A glycine at the very end of the target chain lay at the heart of the binding site, where both a helix and a strand of the 66-residue minibinder met it. The target was a DUF2262 domain-containing protein from Rhodothermales. All structures and effects described here were computed, and none was confirmed by experiment.

Target sequence: MTYAPIDHPRLGRLEYDDYRHWYAGRLGVAEPPATLYVSCDDDGPNLDAADRVVAALDRLREEAEARAVADLLDDKNGNWLGDDDADETAESFRAKMRLQSVVIEPDGGASFSFDDGDLFWGHTIMVYRAPDGTWDEADIAG

Starting binder sequence: PTLEDLRKFYSRKTREELEAIRDLLDQAPIILVYRRNGEIVAQPDPEGRAPSAEEQREIIEELLAR

Structure prediction before any mutation:
Amino acid sequence: MTYAPIDHPRLGRLEYDDYRHWYAGRLGVAEPPATLYVSCDDDGPNLDAADRVVAALDRLREEAEARAVADLLDDKNGNWLGDDDADETAESFRAKMRLQSVVIEPDGGASFSFDDGDLFWGHTIMVYRAPDGTWDEADIAG
Amino acid sequence: PTLEDLRKFYSRKTREELEAIRDLLDQAPIILVYRRNGEIVAQPDPEGRAPSAEEQREIIEELLAR
């Protein structure tokens, strides 16, 4: 079954990816822009949850970044430095992260994926927000 | 990420984690895997940039054999 594209008043144009079972759209105006993905279950995409996350995007991005620093900075400095690398500070770590995508799940949970700025040798920094608004421990996705 | 980067990534995983990732890769080879609430979960890789599932599995099997 193929889902028609959606023109949402705030989220914009969303186009369905049949292989990944999600709608994809643009997230913000930065270049290159981050991407919004809204996963589907049998009831379709949770556009209300997506709208709420996007409406609060700057705040949620900052919270996700803070959680990643809190959870991963010591791992970076202990295990991911090359021979000539200096330790990262909270500030330099955060400055290297760049929000790449947000995936909204049907239950309202949201995963925030960050380009790592080579902090973890090209792996993705992942920060998950549960449907109740609590943040999980950040991780490196591979 | 290079093969050496993947080896470093997987070398930090426990045996249980490596087994879970191996099972996920066998089912859906274009995924990102990470920890959520103490469990390994997968989501589709929007970029599709990861090294092949076969390359990843080879590293995982090497680590599990040690």

In the starting model, binder V33 formed a backbone hydrogen bond with that glycine, target G142. The rest of the binder's first strand ran past target A141 and D139, its first helix lay against target W80, W121 and H123, and its second strand and following loop reached target S111, R20, W22 and Y37. Each mutant carried one binder mutation and was compared with the baseline, the best design up to that point.

The first mutation, Q43R, replaced a second-strand glutamine that hydrogen-bonded to target S111. With arginine engineered in, the target was predicted to find the binder a looser partner. No reliable binding arrangement emerged, so new contacts could not be assigned. The longer, charged side chain may have fitted poorly beside the small serine.

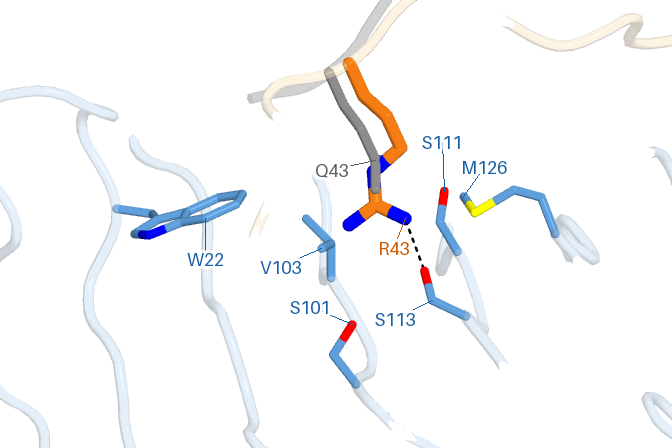
Q43R near target W22, V103, S111 and M126, with the old side chain gray, the new one orange and target residues blue. Here and below, any dashes link polar atoms that lie close in one sampled model; the text follows the consensus of the predictions, so the two can differ.

R36K altered a first-strand arginine that formed a salt bridge with target E105 and rested against Y128. The mutation seemed to diminish predicted affinity. The complex could not be modelled with confidence, suggesting that positive charge alone did not reproduce what arginine's broad, flat tip offered.

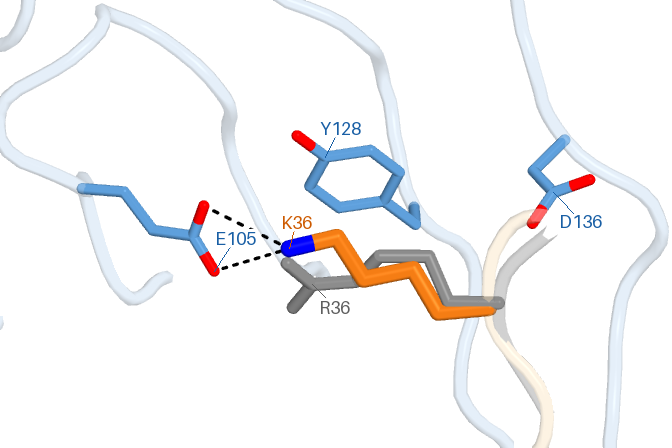
R36K with target E105, Y128 and D136.

L6I changed a first-helix leucine that only grazed target H123. It produced essentially unaltered binding in the prediction. Isoleucine made the same marginal contact, so rearranging the hydrocarbon branches probably offered the target nothing new.

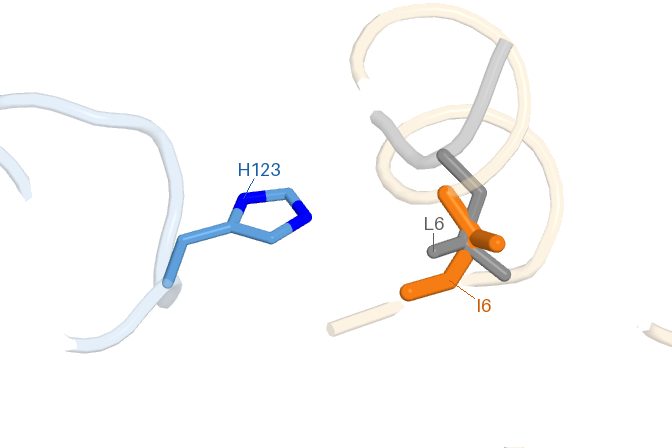
L6I beside target H123.

R36N put a short, neutral amide in place of the arginine that engaged target E105 and Y128. The variant kept its predicted affinity, and the starting design remained the baseline. The binder shifted, and N36 hydrogen-bonded to target E137 and the backbone of D71. Binder F9 left target I140, A141 and G142, while binder P1 reached G122 and G142. A different arrangement apparently compensated for the missing salt bridge.

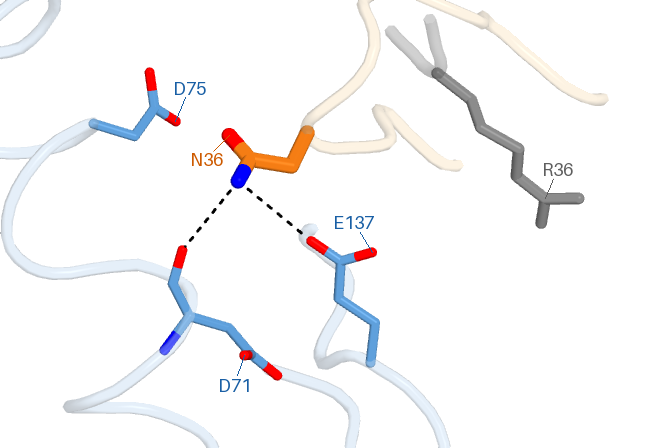
R36N with target D71, D75 and E137, the old binder superimposed on the new pose.

K8E reversed the charge of a first-helix lysine lying against target W121. In the model, the variant performed on par with the baseline. Glutamate still touched W121, and binder P1, L6 and F9 picked up contacts with target H123, G142 and W80, respectively. Packing on the indole ring probably relied more on the side chain's carbons than on its charge.

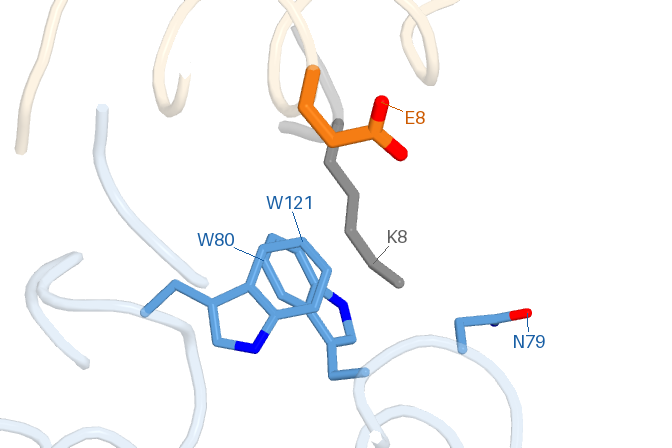
K8E with target N79, W80 and W121.

R35N shortened a first-strand arginine that was linked to target D139 by a backbone hydrogen bond. The target was expected to find this mutant a looser partner. Its placement was too uncertain to reveal contacts. Although a backbone bond needs no particular side chain, asparagine may have supported the strand less well, and it removed a positive charge near an aspartate.

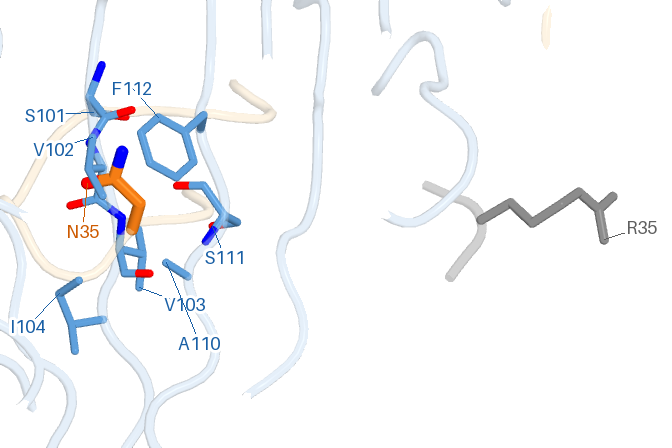
R35N superimposed on the earlier design's pose, with target residues including V103, S111 and F112.

R49Y introduced an aromatic ring at a loop position that only brushed target G122. The mutation seemed to leave predicted affinity intact. Tyrosine made an equally faint contact with target Y19, consistent with a position at the fringe of the interface.

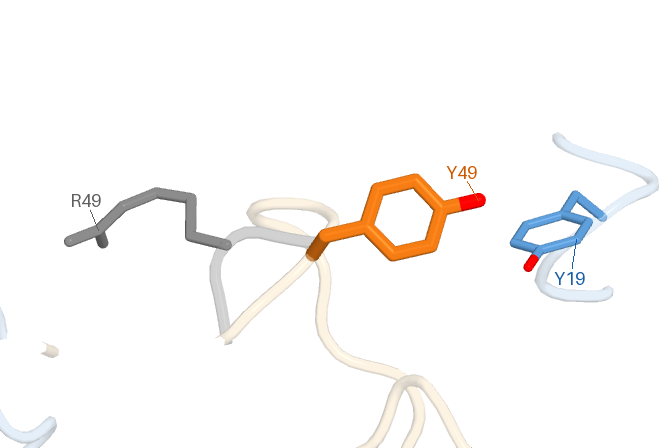
R49Y near target Y19, with the old binder superimposed on the new pose.

D5R replaced a first-helix aspartate that leaned on target W121. The computed result was roughly unaltered binding. Arginine kept that packing and added a salt bridge to target D118 and backbone-mediated hydrogen bonds with W121 and H123. These additions brought no clear benefit, possibly because polar groups at an exposed edge were already well satisfied by water.

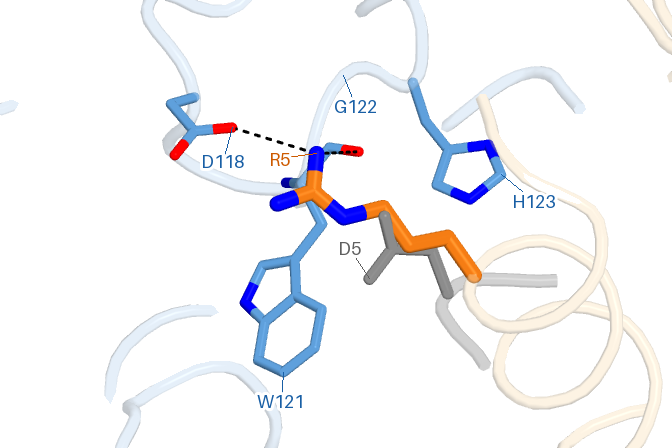
D5R with target D118, W121, G122 and H123.

L6H placed an imidazole ring where leucine had skimmed target H123. The variant gained substantially in predicted affinity and became the new baseline. H6 settled against target G142, and binder P1 gained a contact with G122. A polar side chain may have suited the surroundings of the target's terminal carboxylate better than leucine or isoleucine did.

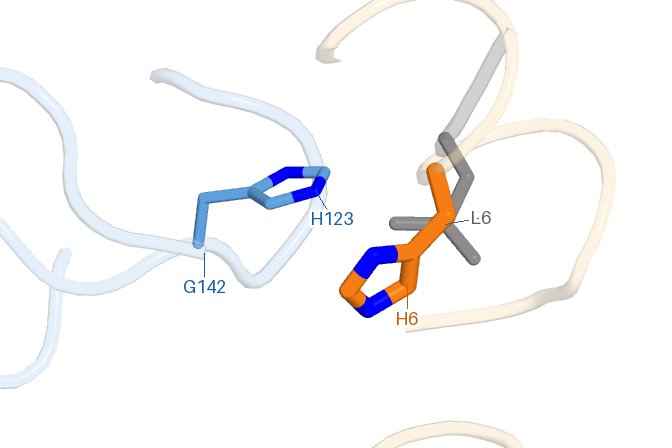
L6H with target H123 and G142.

P44I, made in the L6H background, replaced the second-strand proline that sat against target R20 and W22. The variant was predicted to perform far worse than the baseline. Isoleucine touched both residues and a few contacts appeared elsewhere, but binder D45 lost its backbone hydrogen bond to target R20, and H6 left G142. Proline's rigid ring probably held this segment in a shape that isoleucine could not maintain.

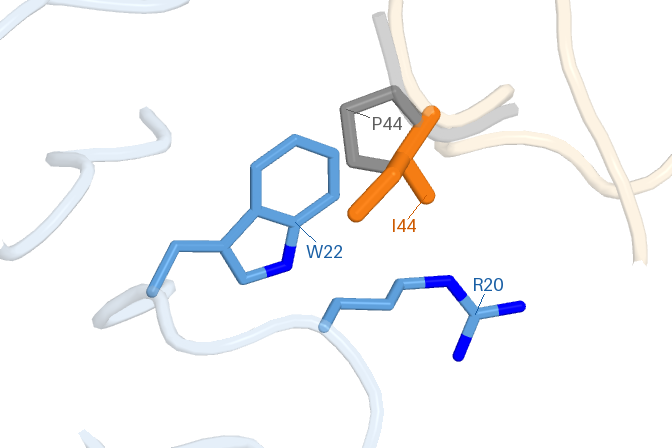
P44I with target R20 and W22.

F9I removed a first-helix aromatic ring that contacted target H123, I140, A141 and G142. With isoleucine there, the target was predicted to find the binder a looser partner. I9 touched W80, H123 and I140 but missed the last two residues of the chain. Binder H6 and L32 also lost G142, and a new salt bridge from binder R49 to target D115 did not compensate. The smaller, branched side chain likely filled this space incompletely.

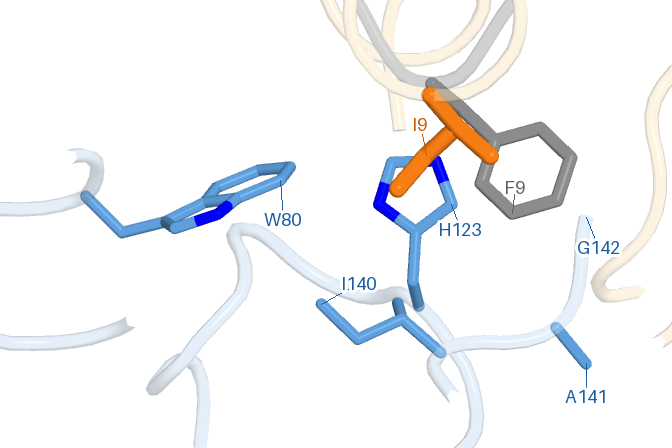
F9I with target W80, H123, I140, A141 and G142.

D45E lengthened a loop aspartate joined to target R20 by a backbone hydrogen bond. The mutation seemed to leave modelled affinity intact. Glutamate retained the bond, as expected for an interaction with little dependence on side-chain length. Binder H6 lost its contact with target G142 without evident cost, so that contact alone was unlikely to explain the benefit of histidine.

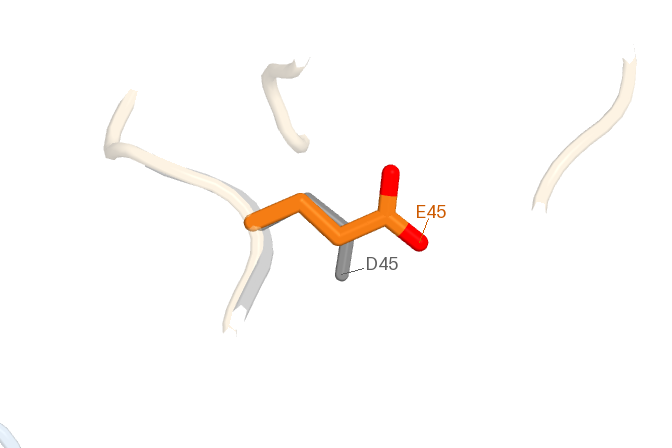
D45E, with no target residue close enough to be drawn.

R36E put a negative charge in place of the arginine paired with target E105 and stacked against Y128. It produced much weaker predicted binding. No dependable complex was obtained. Repulsion from target E105 and nearby D136 and E137 was a plausible cause, and would explain why neutral asparagine had been tolerated when glutamate was not.

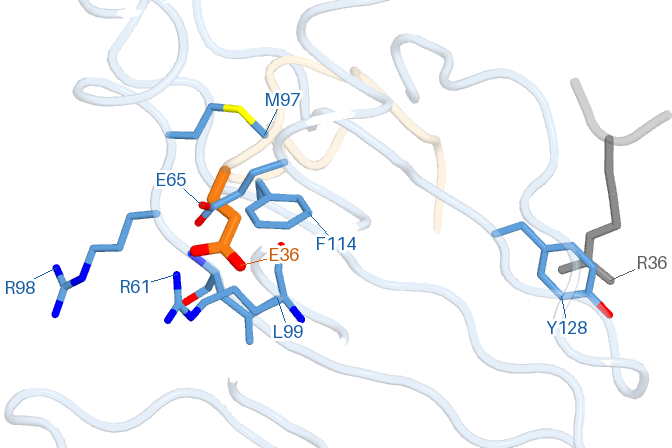
R36E superimposed on the earlier design's pose, with target residues including F114 and Y128.

H6K exchanged the histidine resting on target G142 for a flexible, positively charged lysine. The variant gained predicted affinity and replaced L6H as the baseline. K6 lay against target H123. No salt bridge was seen, but its charge may have complemented the acidic target and the nearby chain terminus while its carbon stem packed on the ring.

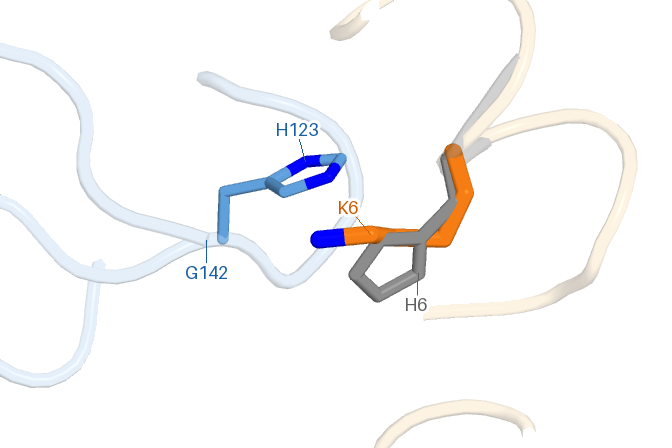
H6K with target H123 and G142.

Q43S, made in the K6 background, shortened the glutamine that hydrogen-bonded to target S111. The variant performed far worse than the baseline in the prediction. Serine made no stable contact and the binder shifted. Binder K6 gained hydrogen bonds to target H123 and G142, but K8 lost N79 and W80, and F9 lost I140. Together with Q43R, this suggested that the position needed a neutral polar group with the reach of glutamine.

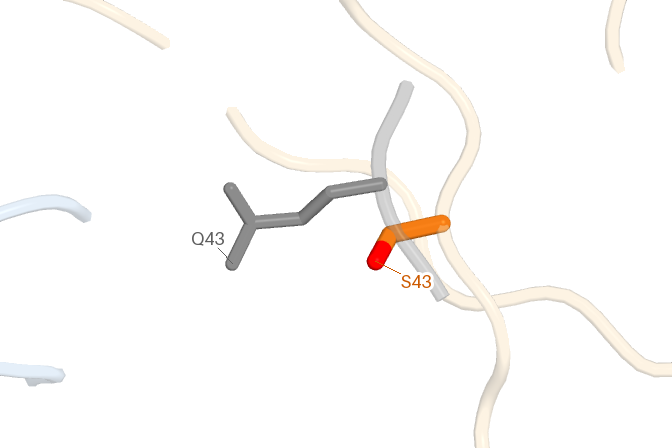
Q43S with the old binder superimposed on the new pose and no target residue close enough to be drawn.

F9G stripped away the side chain that spanned target H123 and I140 through G142. The target was predicted to find this mutant a far looser partner. Glycine scarcely reached W80 and H123. Binder P1 and K6 lost H123 and L32 lost G142, although K13 gained a hydrogen bond to the backbone of target I140. The mutation probably left a cavity and loosened the helix, extending the trend seen with isoleucine.

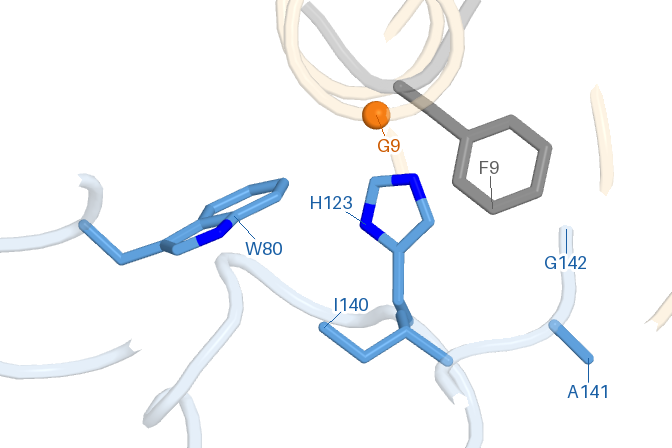
F9G with target W80, H123, I140, A141 and G142.

P1K replaced the binder's N-terminal proline, which nestled against target G122 and H123. The mutation seemed to diminish predicted affinity sharply. K1 touched only H123, and binder K6 lost its own contact with that residue, while binder P46 gained a backbone hydrogen bond to target R20. The compact ring may have fitted this target loop in a way that a mobile lysine could not.

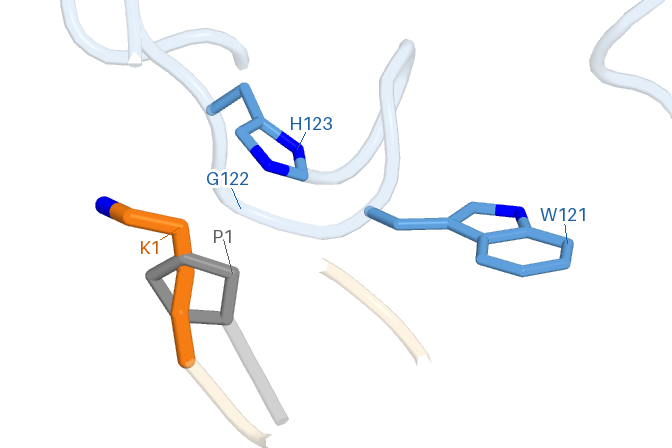
P1K with target W121, G122 and H123.

K6Q substituted a neutral amide for the lysine lying along target H123. It produced much weaker binding in the model. Glutamine formed a hydrogen bond to H123, so polarity alone was evidently insufficient. Across the variants at this position, the outcomes were consistent with a preference for a group that could carry positive charge, as lysine does and histidine sometimes can, although the contacts did not establish this.

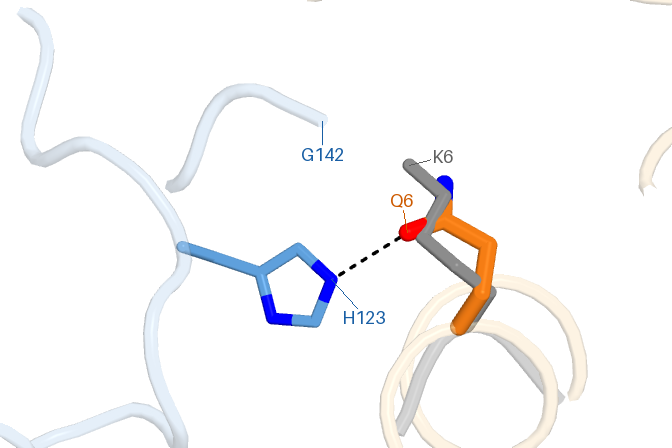
K6Q with target H123 and G142.

I30L changed a loop isoleucine that by then made only slight contact with target Y19. The variant kept its predicted affinity and was not carried forward. Leucine packed more fully against Y19, but this peripheral contact appeared to contribute little.

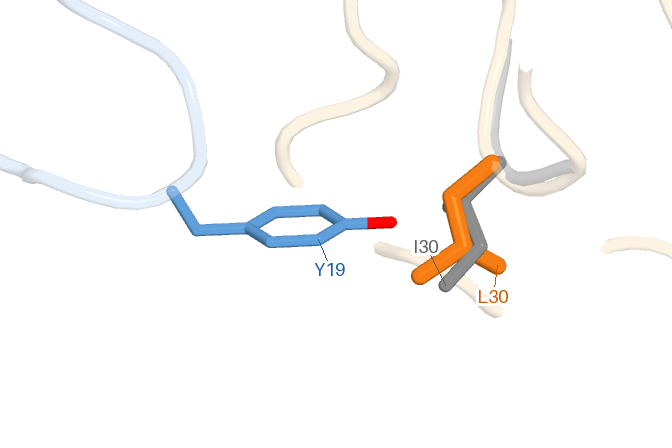
I30L beside target Y19.

The best design was the H6K mutant, which differed from the start only by L6K, reached by way of histidine. It was predicted to bind far better than the starting design, and its interface was modelled with confidence.

Final binder sequence: PTLEDKRKFYSRKTREELEAIRDLLDQAPIILVYRRNGEIVAQPDPEGRAPSAEEQREIIEELLAR

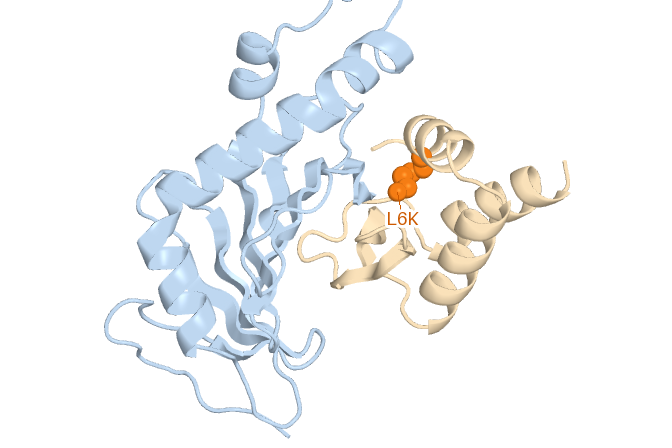
The final complex, with the target pale blue, the binder pale orange and the side chain that differs from the start shown as orange spheres.

Overall, the predictions favored a binder that gripped the target's C-terminal strand and the neighboring H123 loop. On the helix side, they favored a large aromatic ring at binder position 9, proline at position 1 and lysine at position 6, with histidine there also preferable to leucine. Along the first strand, the final model retained the V33 backbone bond to target G142 and paired binder R35 with D139 and R36 with E105. Asparagine was tolerated at position 36, but only in a shifted pose. At the other end of the site, the predictions favored glutamine at position 43 to reach target S111 and proline at position 44 against R20 and W22.

Binder positions 5, 8, 30, 45 and 49 each accepted the one substitution tried, without predicted gain. The changes to avoid were a smaller side chain at position 9, glutamate or lysine at 36, asparagine at 35, arginine or serine at 43, glutamine in place of K6, and loss of the proline at 1 or 44.